# Substitutions in a nanobody designed against a putative gamma-glutamylcyclotransferase

The target is a putative gamma-glutamylcyclotransferase from Euphyllophyta.

Target sequence: MSLKVNCGDTHNVFVYGSLLADEVVHVLLKRVPSTAPATLQHYHRFKIKDRVYPTILPVQNKKVTGRVLLDISGVELDILDEFEDVEYTRRDVEVSLMQNSEKLRVHAYVWSNPNDPNLYGEWDFEFTRMISSR

Starting nanobody, numbered sequentially along the chain: QVQLVESGGGMVQPGGSLRLSCAASGFTVSDYWMSWVRRAPGKGPEWVSDIYKSGSIIYYADSVKGRFTISRDNAKNTLYLQMNSLKPEDTALYYCVKVSGGEFFFQLSWGQGTQVTVSS

Predicted starting complex, target first:
């Protein structure tokens, strides 16, 4: 088996919100990277008081379904950091790819305040996913 | 009552310059990702340039890099596109676009556009 050596700065990013839409990704990155459906174990998708969008934090025996954006450059990662802003902190996590159950170390954006009293309940992914057209 | 009003287009000879302006109202330009998007005759939209909230990340399409400069004036709440060394292929309707987003929504707000025509 030959080892592949990456000659550039590459990253993989697990997303679970608006970046599930290719149109959104294309506007942000000016391309649509390869993706893979994935599950993040031991995280829970919370509702946020007075927000229409959810966040995630570690919770034992919970899971979040989303996808991995593959082969993201350092510049593209900076763009995603700007998009997610200060409410979210980028963390290294491990996801399971849904197609083959392989484990992959990836970046994910998690809520910056782990003790936020405004987090509650469970966000239902079908509840309100709004990808606005122009 | 978000409004984006583009101006500064016109007819110019190849090699000339124009500065497009986008006067914004109903929101603060520096709080949002702002873009210039152009639509040439018979073509779909092309993302020409972006300036992100912090102003530290700026994108230019390869076709305009080195010739166009995006900027903003926060005191006037206005986005600009300085276009130098214009070419006939730059002929298009140019739109100012506000990009709004969060984890679960994504919205584009468009102005009416300003026409740029580059011909001899």
């Amino acid at each position: 088996m030959s080892l592949k050596v990456n000659c550039g700065d590459t990253h993989n990013v697990f997303v679970y919100g608006s970046l599930l839409a290719d149109e959104v990704v294309h506007v942000l990155l000016k391309r649509v990277p390869s993706t893979a459906p994935a599950t993040l174990q031991h995280y829970h998708r919370f509702k946020i008081k007075d927000r229409v969008y959810p966040t995630i934090l570690p919770v034992q025996n919970k899971k979040v379904t989303g996808r991995v954006l593959l082969d993201i450059s350092g510049v593209e990662l900076d763009i995603l950091d700007e998009f997610e802003d200060v409410e979210y902190t980028r963390r290294d996590v491990e996801v399971s790819l849904m197609q083959n159950s392989e484990k992959l170390r990836v970046h994910a954006y998690v809520w910056s305040n782990p003790n936020d009293p405004n987090l509650y309940g469970e966000w239902d992914f079908e509840f309100t996913r709004m990808i606005s057209s122009r | 009552q978000v409004q984006l009003v583009e101006s500064g287009g016109g007819m110019v000879q190849p090699g000339g310059s124009l500065r497009l302006s986008c006067a914004a109202s109903g929101f603060t330009v520096s709080d949002y990702w702002m873009s210039w998007v152009r639509r040439a005759p018979g073509k779909g939209p092309e993302w020409v340039s972006d300036i992100y909230k912090s102003g530290s990340i700026i994108y230019y399409a390869d076709s305009v890099k080195g010739r166009f400069t995006i900027s903003r004036d926060n005191a006037k709440n206005t986005l600009y596109l300085q276009m130098n060394s214009l070419k006939p292929e730059d002929t298009a309707l140019y739109y100012c676009v506000k990009v709004s987003g969060g984890e679960f929504f994504f919205q584009l707000s468009w102005g009416q556009g300003t026409q740029v025509t580059v011909s001899s």

All structures and outcomes described here are computed predictions, and none comes from a measurement.

## Asparagine in place of Gly102

With asparagine in place of Gly102 in CDR3, the nanobody is expected to be a stronger binder. The starting design cannot be placed reliably on the target, whereas in the variant Asn102 rests against target Tyr88 and forms a hydrogen bond from its backbone to target Ser18. Asparagine allows fewer backbone conformations than glycine, so it may steady the loop as well as add contact surface. This variant becomes the template, the design on which further substitutions are made.

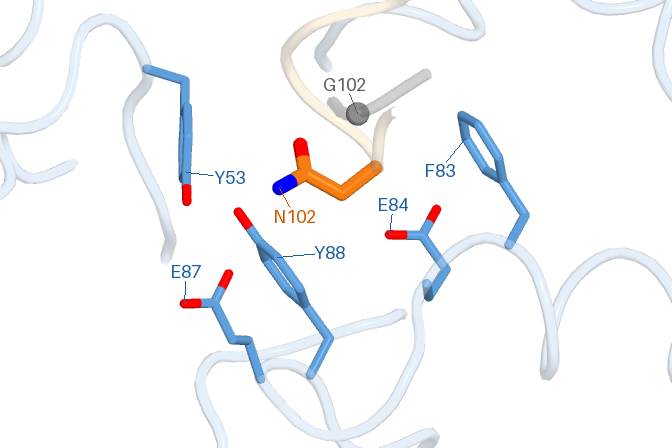
Asparagine (orange) in place of Gly102 (gray), with target residues including Glu84, Glu87 and Tyr88 in blue. Each close-up shows one of several predicted models, with close polar atoms joined by dashes; a bond that most other predictions lack is treated as absent in the text.

## Asparagine in place of Phe104, tryptophan in place of Leu108

Asparagine in place of Phe104 and tryptophan in place of Leu108, both in CDR3, bring a large predicted loss. In the template, Phe104 lies among target Tyr16, Gly17, Tyr53, Pro54, Thr55 and Tyr88, and the binder's Leu108 meets target Ile131. The variant has no dependable placement. Loss of the aromatic ring, added bulk at position 108, or both could be responsible. The template is kept.

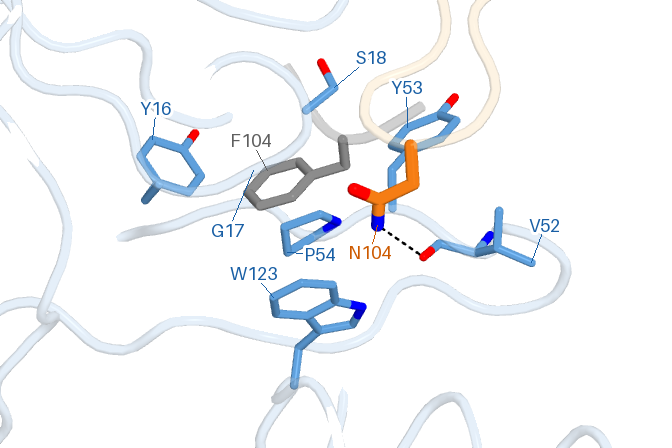
Asparagine in place of Phe104, near target Tyr16, Gly17, Tyr53 and Pro54.

## Arginine in place of Lys53, aspartate in place of Tyr59

With arginine in place of Lys53 and aspartate in place of Tyr59 in CDR2, the modelled interaction gets much weaker. The template's Lys53 forms a salt bridge with target Asp85 and hydrogen bonds with target Glu82, while its Tyr59 lies against target Lys30. Arginine preserves the charge, and aspartate could in principle pair with that lysine, yet the variant's binding mode is uncertain. Neither substitution can be blamed alone, and both are dropped.

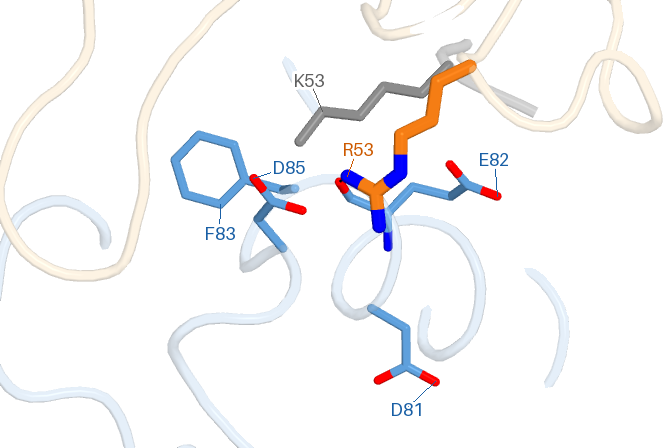
Arginine in place of Lys53, near target Glu82 and Asp85.

## Proline in place of Glu103

Proline in place of Glu103 in CDR3 is inferior by the score. The glutamate fits against target Val15, Tyr16, Gly17 and Tyr88 and hydrogen bonds to the target backbone at Tyr16 and Leu19. Its own backbone bonds to target Ser18 and Glu84. Proline has neither a backbone NH nor a polar side chain, which may explain why no reliable complex emerges. Glu103 stays.

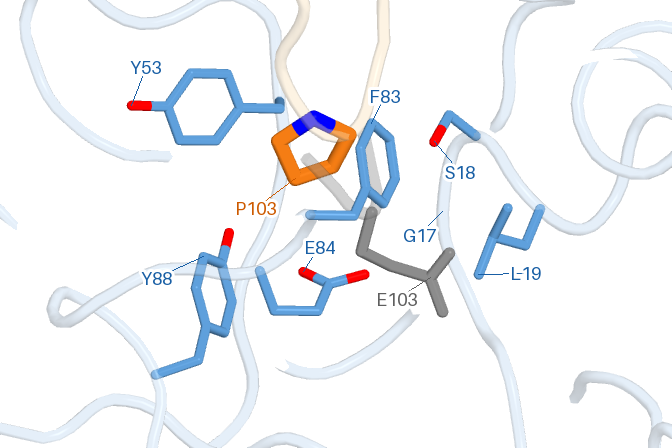
Proline in place of Glu103, near target Gly17, Ser18, Leu19 and Glu84.

## Leucine in place of Tyr52

Leucine in place of Tyr52 in CDR2 gives a predicted gain. Tyrosine contacts target Ile79 and hydrogen bonds to the backbone of target Leu28. Leucine gives up that bond but touches both Ile79 and Glu82 on a target helix. A compact aliphatic side chain seems to fit this surface well enough to outweigh the lost bond. Leu52 joins the template.

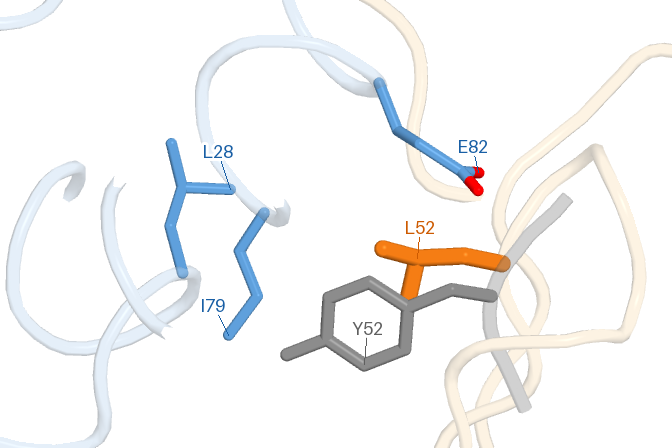
Leucine in place of Tyr52, with target Leu28, Ile79 and Glu82.

## Leucine in place of Trp33

Leucine in place of Trp33 in CDR1 leaves predicted binding about unchanged. The tryptophan spans target Leu28 and Ile79, whereas leucine only grazes the former. The extra surface covered by the ring therefore appears to contribute little. The template retains Trp33.

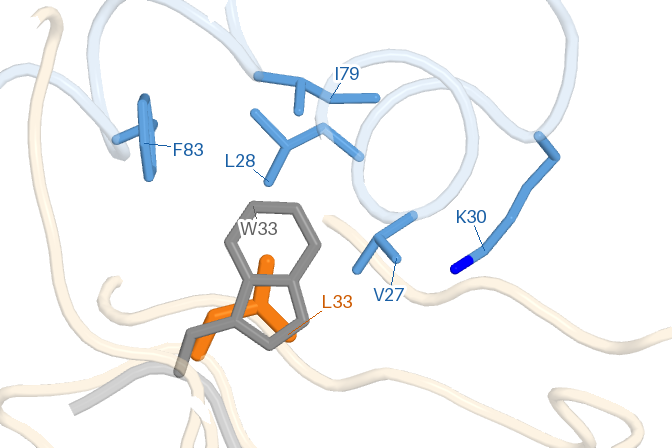
Leucine in place of Trp33, near target Leu28, Ile79 and Phe83.

## Arginine in place of Asn102

With arginine in place of Asn102, the nanobody is expected to be a much weaker binder. Arginine preserves the asparagine's contacts with target Ser18, Tyr53 and Tyr88, reaches target Glu84, and adds salt bridges to target Asp85 and Glu87. Elsewhere, the binder's Ile57 loses touch with target Ile79.

The local contacts do not explain the loss. Accommodating the long side chain may shift the nanobody, and salt bridges often repay little of the cost of removing water from their charges. Asn102 is retained.

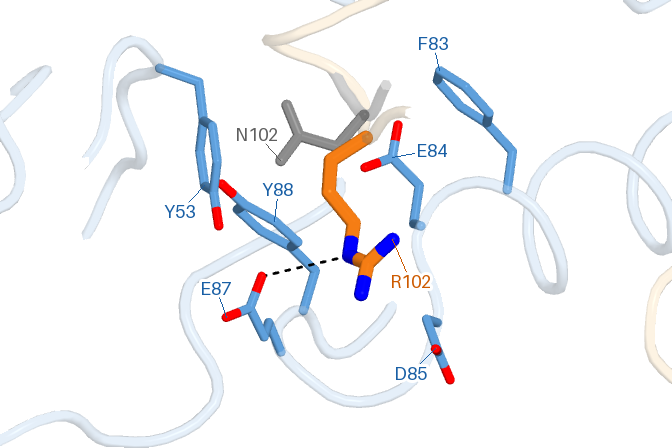
Arginine in place of Asn102, near target Tyr53, Asp85, Glu87 and Tyr88.

## Phenylalanine in place of Leu52

Phenylalanine in place of Leu52 makes the modelled interaction weaker. Both side chains touch target Ile79 and Glu82, so their partners alone do not distinguish them. Since leucine also outranks tyrosine here, the helix surface probably suits a branched aliphatic group better than a flat ring. Leu52 remains.

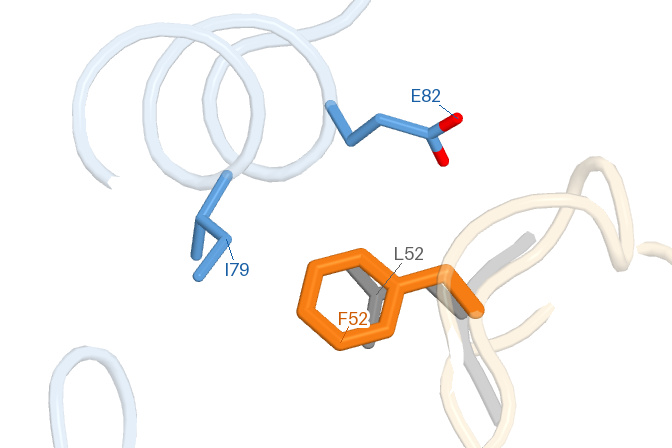
Phenylalanine in place of Leu52, beside target Ile79 and Glu82.

## Glutamate in place of Asn102

Glutamate in place of Asn102 is far inferior by the score. Asparagine contacts target Ser18, Tyr53 and Tyr88, but with glutamate the nanobody has no well-defined position. Repulsion from the target's nearby Glu84, Asp85 and Glu87 is plausible. Because arginine also fares badly, the broader inference is that this site prefers a short, neutral side chain. The template is unchanged.

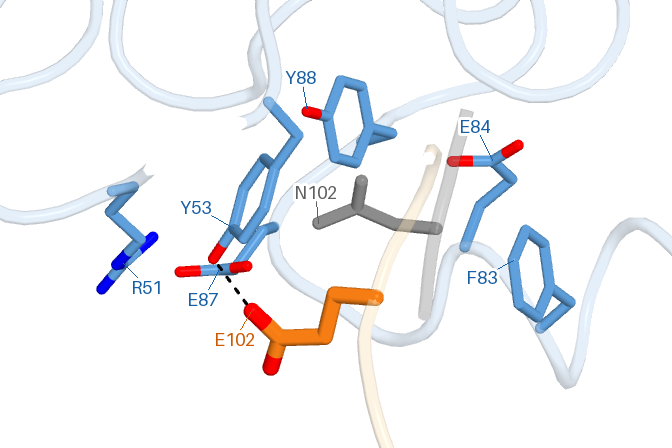
Glutamate in place of Asn102, near target Arg51, Glu84, Glu87 and Tyr88.

## Glutamine in place of Glu103, serine in place of Phe104

Glutamine in place of Glu103, combined with serine in place of Phe104, produces a predicted gain. Glutamine keeps the hydrogen bonds to the target backbone from Tyr16 to Ser18, and replaces a close approach of like charges with a hydrogen bond to target Glu84.

Serine gives up the ring's contacts with target Tyr16, Gly17 and Pro54. Its hydroxyl bonds to target Arg51, and its backbone bonds to target Tyr88 and to the backbone of target Tyr53. On either side, the binder's Asn102 gains a hydrogen bond to target Glu87 and its Phe105 meets target Arg51. CDR3 appears to settle into a more polar fit, although this variant alone cannot apportion the credit. Both substitutions enter the template.

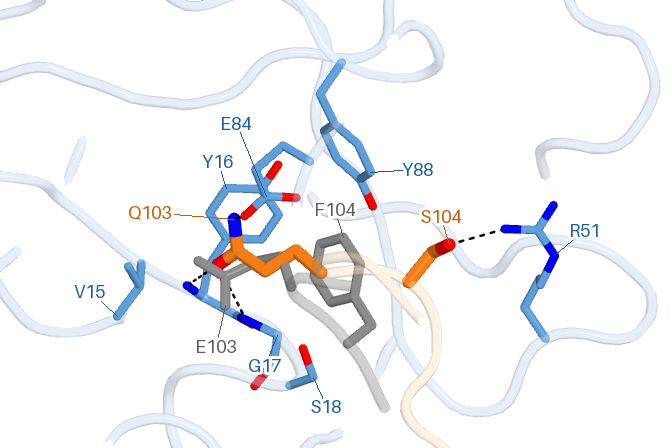
Glutamine in place of Glu103 and serine in place of Phe104, near target Tyr16, Ser18, Arg51, Glu84 and Tyr88.

## Phenylalanine in place of Gln103

Phenylalanine in place of Gln103 causes a large predicted loss. The ring touches many of the same residues and reaches target Tyr109, but cannot reproduce glutamine's side-chain hydrogen bonds to target Tyr16, Gly17 and Glu84. The binder's Asn102 also loses its bond to target Glu87, and its Ser104 loses those to target Arg51 and Tyr53. New contacts, such as binder Trp33 with target Phe83, apparently cannot replace this polar network. The variant is set aside.

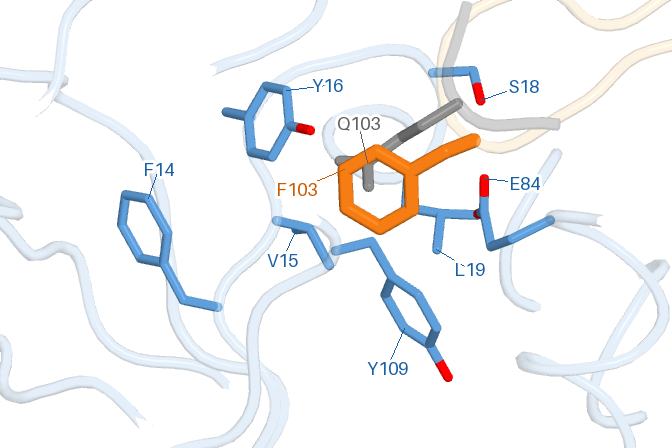
Phenylalanine in place of Gln103, among target Val15, Tyr16, Leu19, Glu84 and Tyr109.

## Tyrosine in place of Phe106

With tyrosine in place of Phe106 in CDR3, the nanobody is expected to be a weaker binder. Phenylalanine occupies a hydrophobic patch formed by target Val24, Val27 and Phe83. Tyrosine keeps the valine contacts but loses Phe83, perhaps because the ring shifts to keep its hydroxyl out of nonpolar surroundings. The template keeps Phe106.

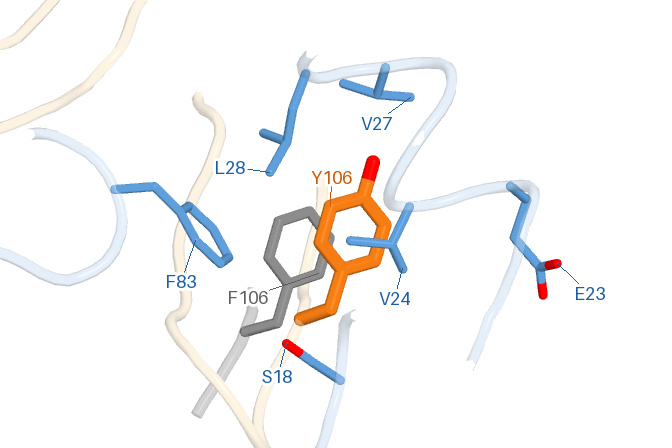
Tyrosine in place of Phe106, near target Val24, Val27 and Phe83.

## Threonine in place of Ser104, tyrosine in place of Phe106

Threonine in place of Ser104, together with tyrosine in place of Phe106, is inferior by the score. Threonine covers more of the target, including Tyr16, Gly17 and Pro54, and finds new hydrogen bonds, but lacks serine's bonds to target Arg51 and Tyr53. The binder's Asn102 loses its bond to target Glu87, and its Gln103 loses those to target Tyr16 and Gly17. Tyrosine again misses target Phe83 and is unfavorable by itself, so threonine's own effect is uncertain. Neither is kept.

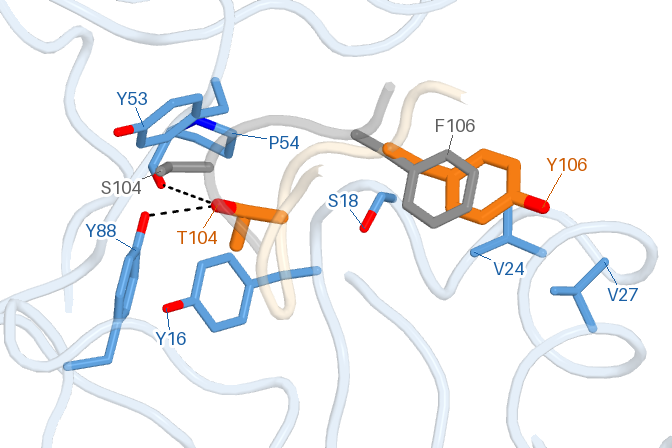
Threonine in place of Ser104 and tyrosine in place of Phe106, near target Val24, Val27, Tyr53, Pro54 and Tyr88.

## Arginine in place of Ser54

Arginine in place of Ser54 in CDR2 is about equal to the template by the score. Serine's hydroxyl bonds to target Glu82. Arginine lies along that glutamate, bonds to it through the binder backbone and forms a salt bridge with target Asp85, while the binder's Ile57 loses contact with target Glu82. These changes may simply cancel, and Ser54 stays.

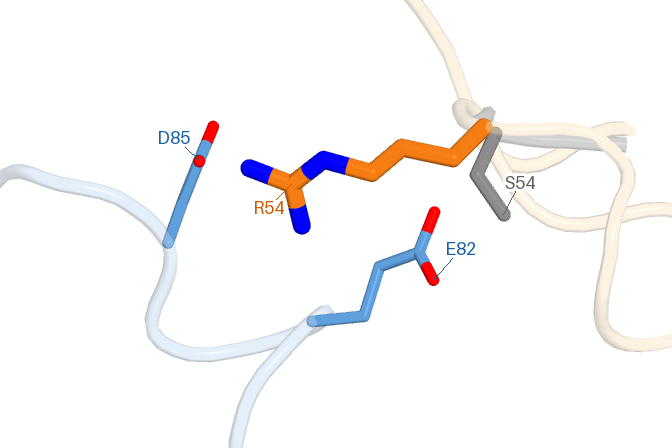
Arginine in place of Ser54, with target Glu82 and Asp85.

## Lysine in place of Val99

With lysine in place of Val99 in CDR3, the modelled interaction gets much weaker. Valine makes no persistent contact with the target and the variant cannot be positioned with confidence, so contacts offer no explanation. Valine may support the shape of the loop in a way that a long, charged side chain cannot. It remains in the template.

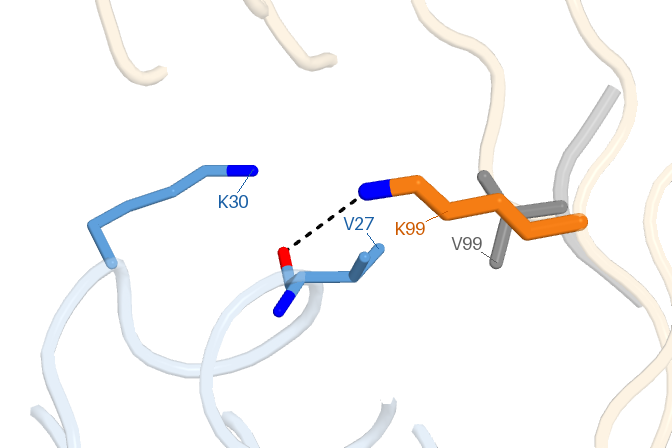
Lysine in place of Val99, shown with target Val27 and Lys30.

## Aspartate in place of Ser104

Aspartate in place of Ser104 brings a large predicted loss. It touches target Tyr53 and Pro54 and hydrogen bonds to target Tyr88, but serine's bonds to target Arg51 and Tyr53 disappear, and no salt bridge replaces them. The binder's Phe105 moves from target Arg51 to Tyr53, and its Gln103 no longer fits against target Gly17 and Tyr88. Enclosing an unpaired carboxylate is probably costly and may displace the loop. Ser104 is retained.

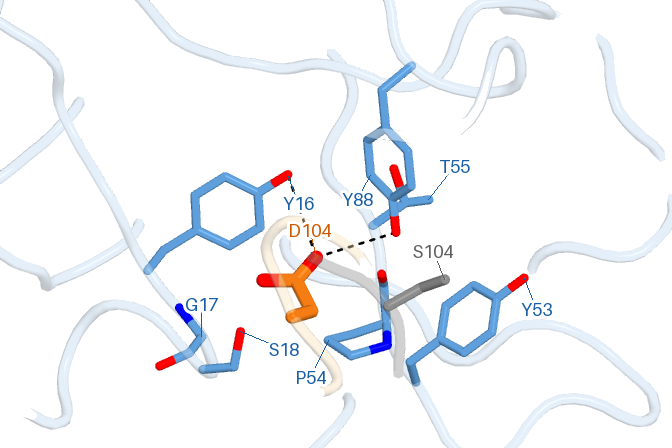
Aspartate in place of Ser104, near target Gly17, Tyr53, Pro54 and Tyr88.

## Glutamate in place of Gln103

Glutamate in place of Gln103 is superior by the score. Glutamine's side chain bonds to the target backbone at Tyr16 and Gly17, and glutamate extends this network to Ser18 and Leu19. A carboxylate is well suited to a run of backbone NH groups, which seems to outweigh its closeness to the like charge of target Glu84. This variant becomes the template.

Restoring Glu103 also isolates the earlier change at position 104. The design now differs from the template that preceded the paired substitution only by serine in place of Phe104, so serine accounts for the predicted gain over that template.

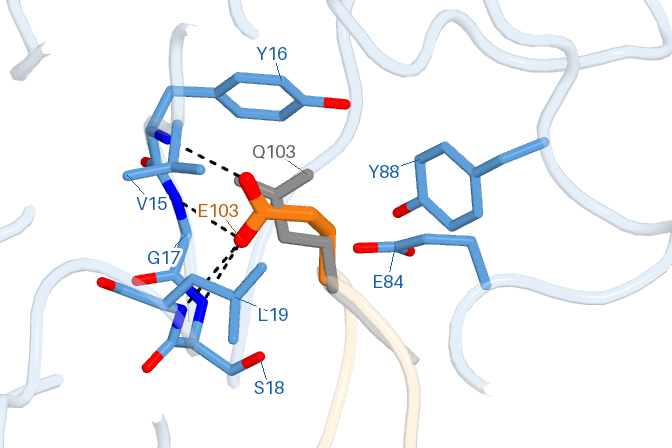
Glutamate in place of Gln103, with target Tyr16, Gly17, Ser18, Leu19 and Glu84.

## The resulting design

The best design overall has this sequence: QVQLVESGGGMVQPGGSLRLSCAASGFTVSDYWMSWVRRAPGKGPEWVSDILKSGSIIYYADSVKGRFTISRDNAKNTLYLQMNSLKPEDTALYYCVKVSGNESFFQLSWGQGTQVTVSS

It carries leucine in place of Tyr52, asparagine in place of Gly102 and serine in place of Phe104. It is far superior to the starting nanobody by the score, and its interface is predicted with confidence.

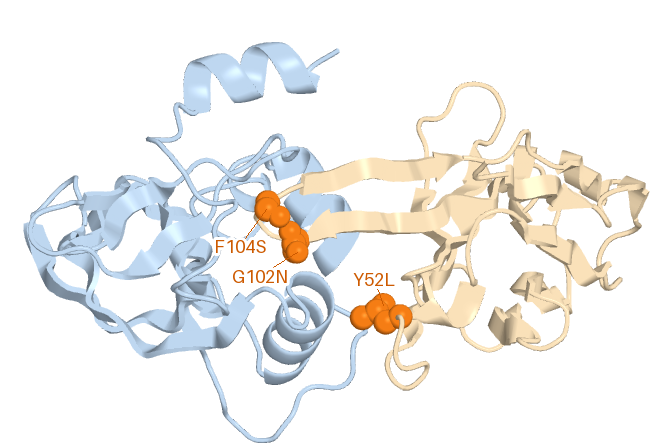
The whole final complex, with the target pale blue, the binder pale orange and the side chains that differ from the start as orange spheres.

## What this target wants from a binder

The predictions favor a CDR3 that meets the target's loops with precise hydrogen bonds. Binder Glu103 is central, engaging the target backbone from Tyr16 to Leu19. Its neighbors do best as small, neutral, polar residues: asparagine at 102 beside target Glu87 and Tyr88, and serine at 104 beside target Arg51 and Tyr53. Phenylalanine at 106 supplies a nonpolar ring for target Val24, Val27 and Phe83.

In CDR2, the predictions favor leucine at 52 against target Ile79 and Glu82. The final model surrounds it with binder Ser54 and Ile57 on the same target helix and binder Lys53 paired with target Asp85, while the binder's Trp47, Asp50 and Tyr59 gather around target Lys30. Position 33 tolerates leucine and position 54 tolerates arginine, without benefit.

The predictions disfavor long, charged side chains at binder position 102, proline or phenylalanine at 103, aspartate at 104, tyrosine at 106, aromatic rings at 52 and lysine at 99. Added salt bridges to the target's acidic surface bring no predicted gain in these variants, so preserving the hydrogen bonds of CDR3 and the fit of the neighboring hydrophobic groups appears to matter more.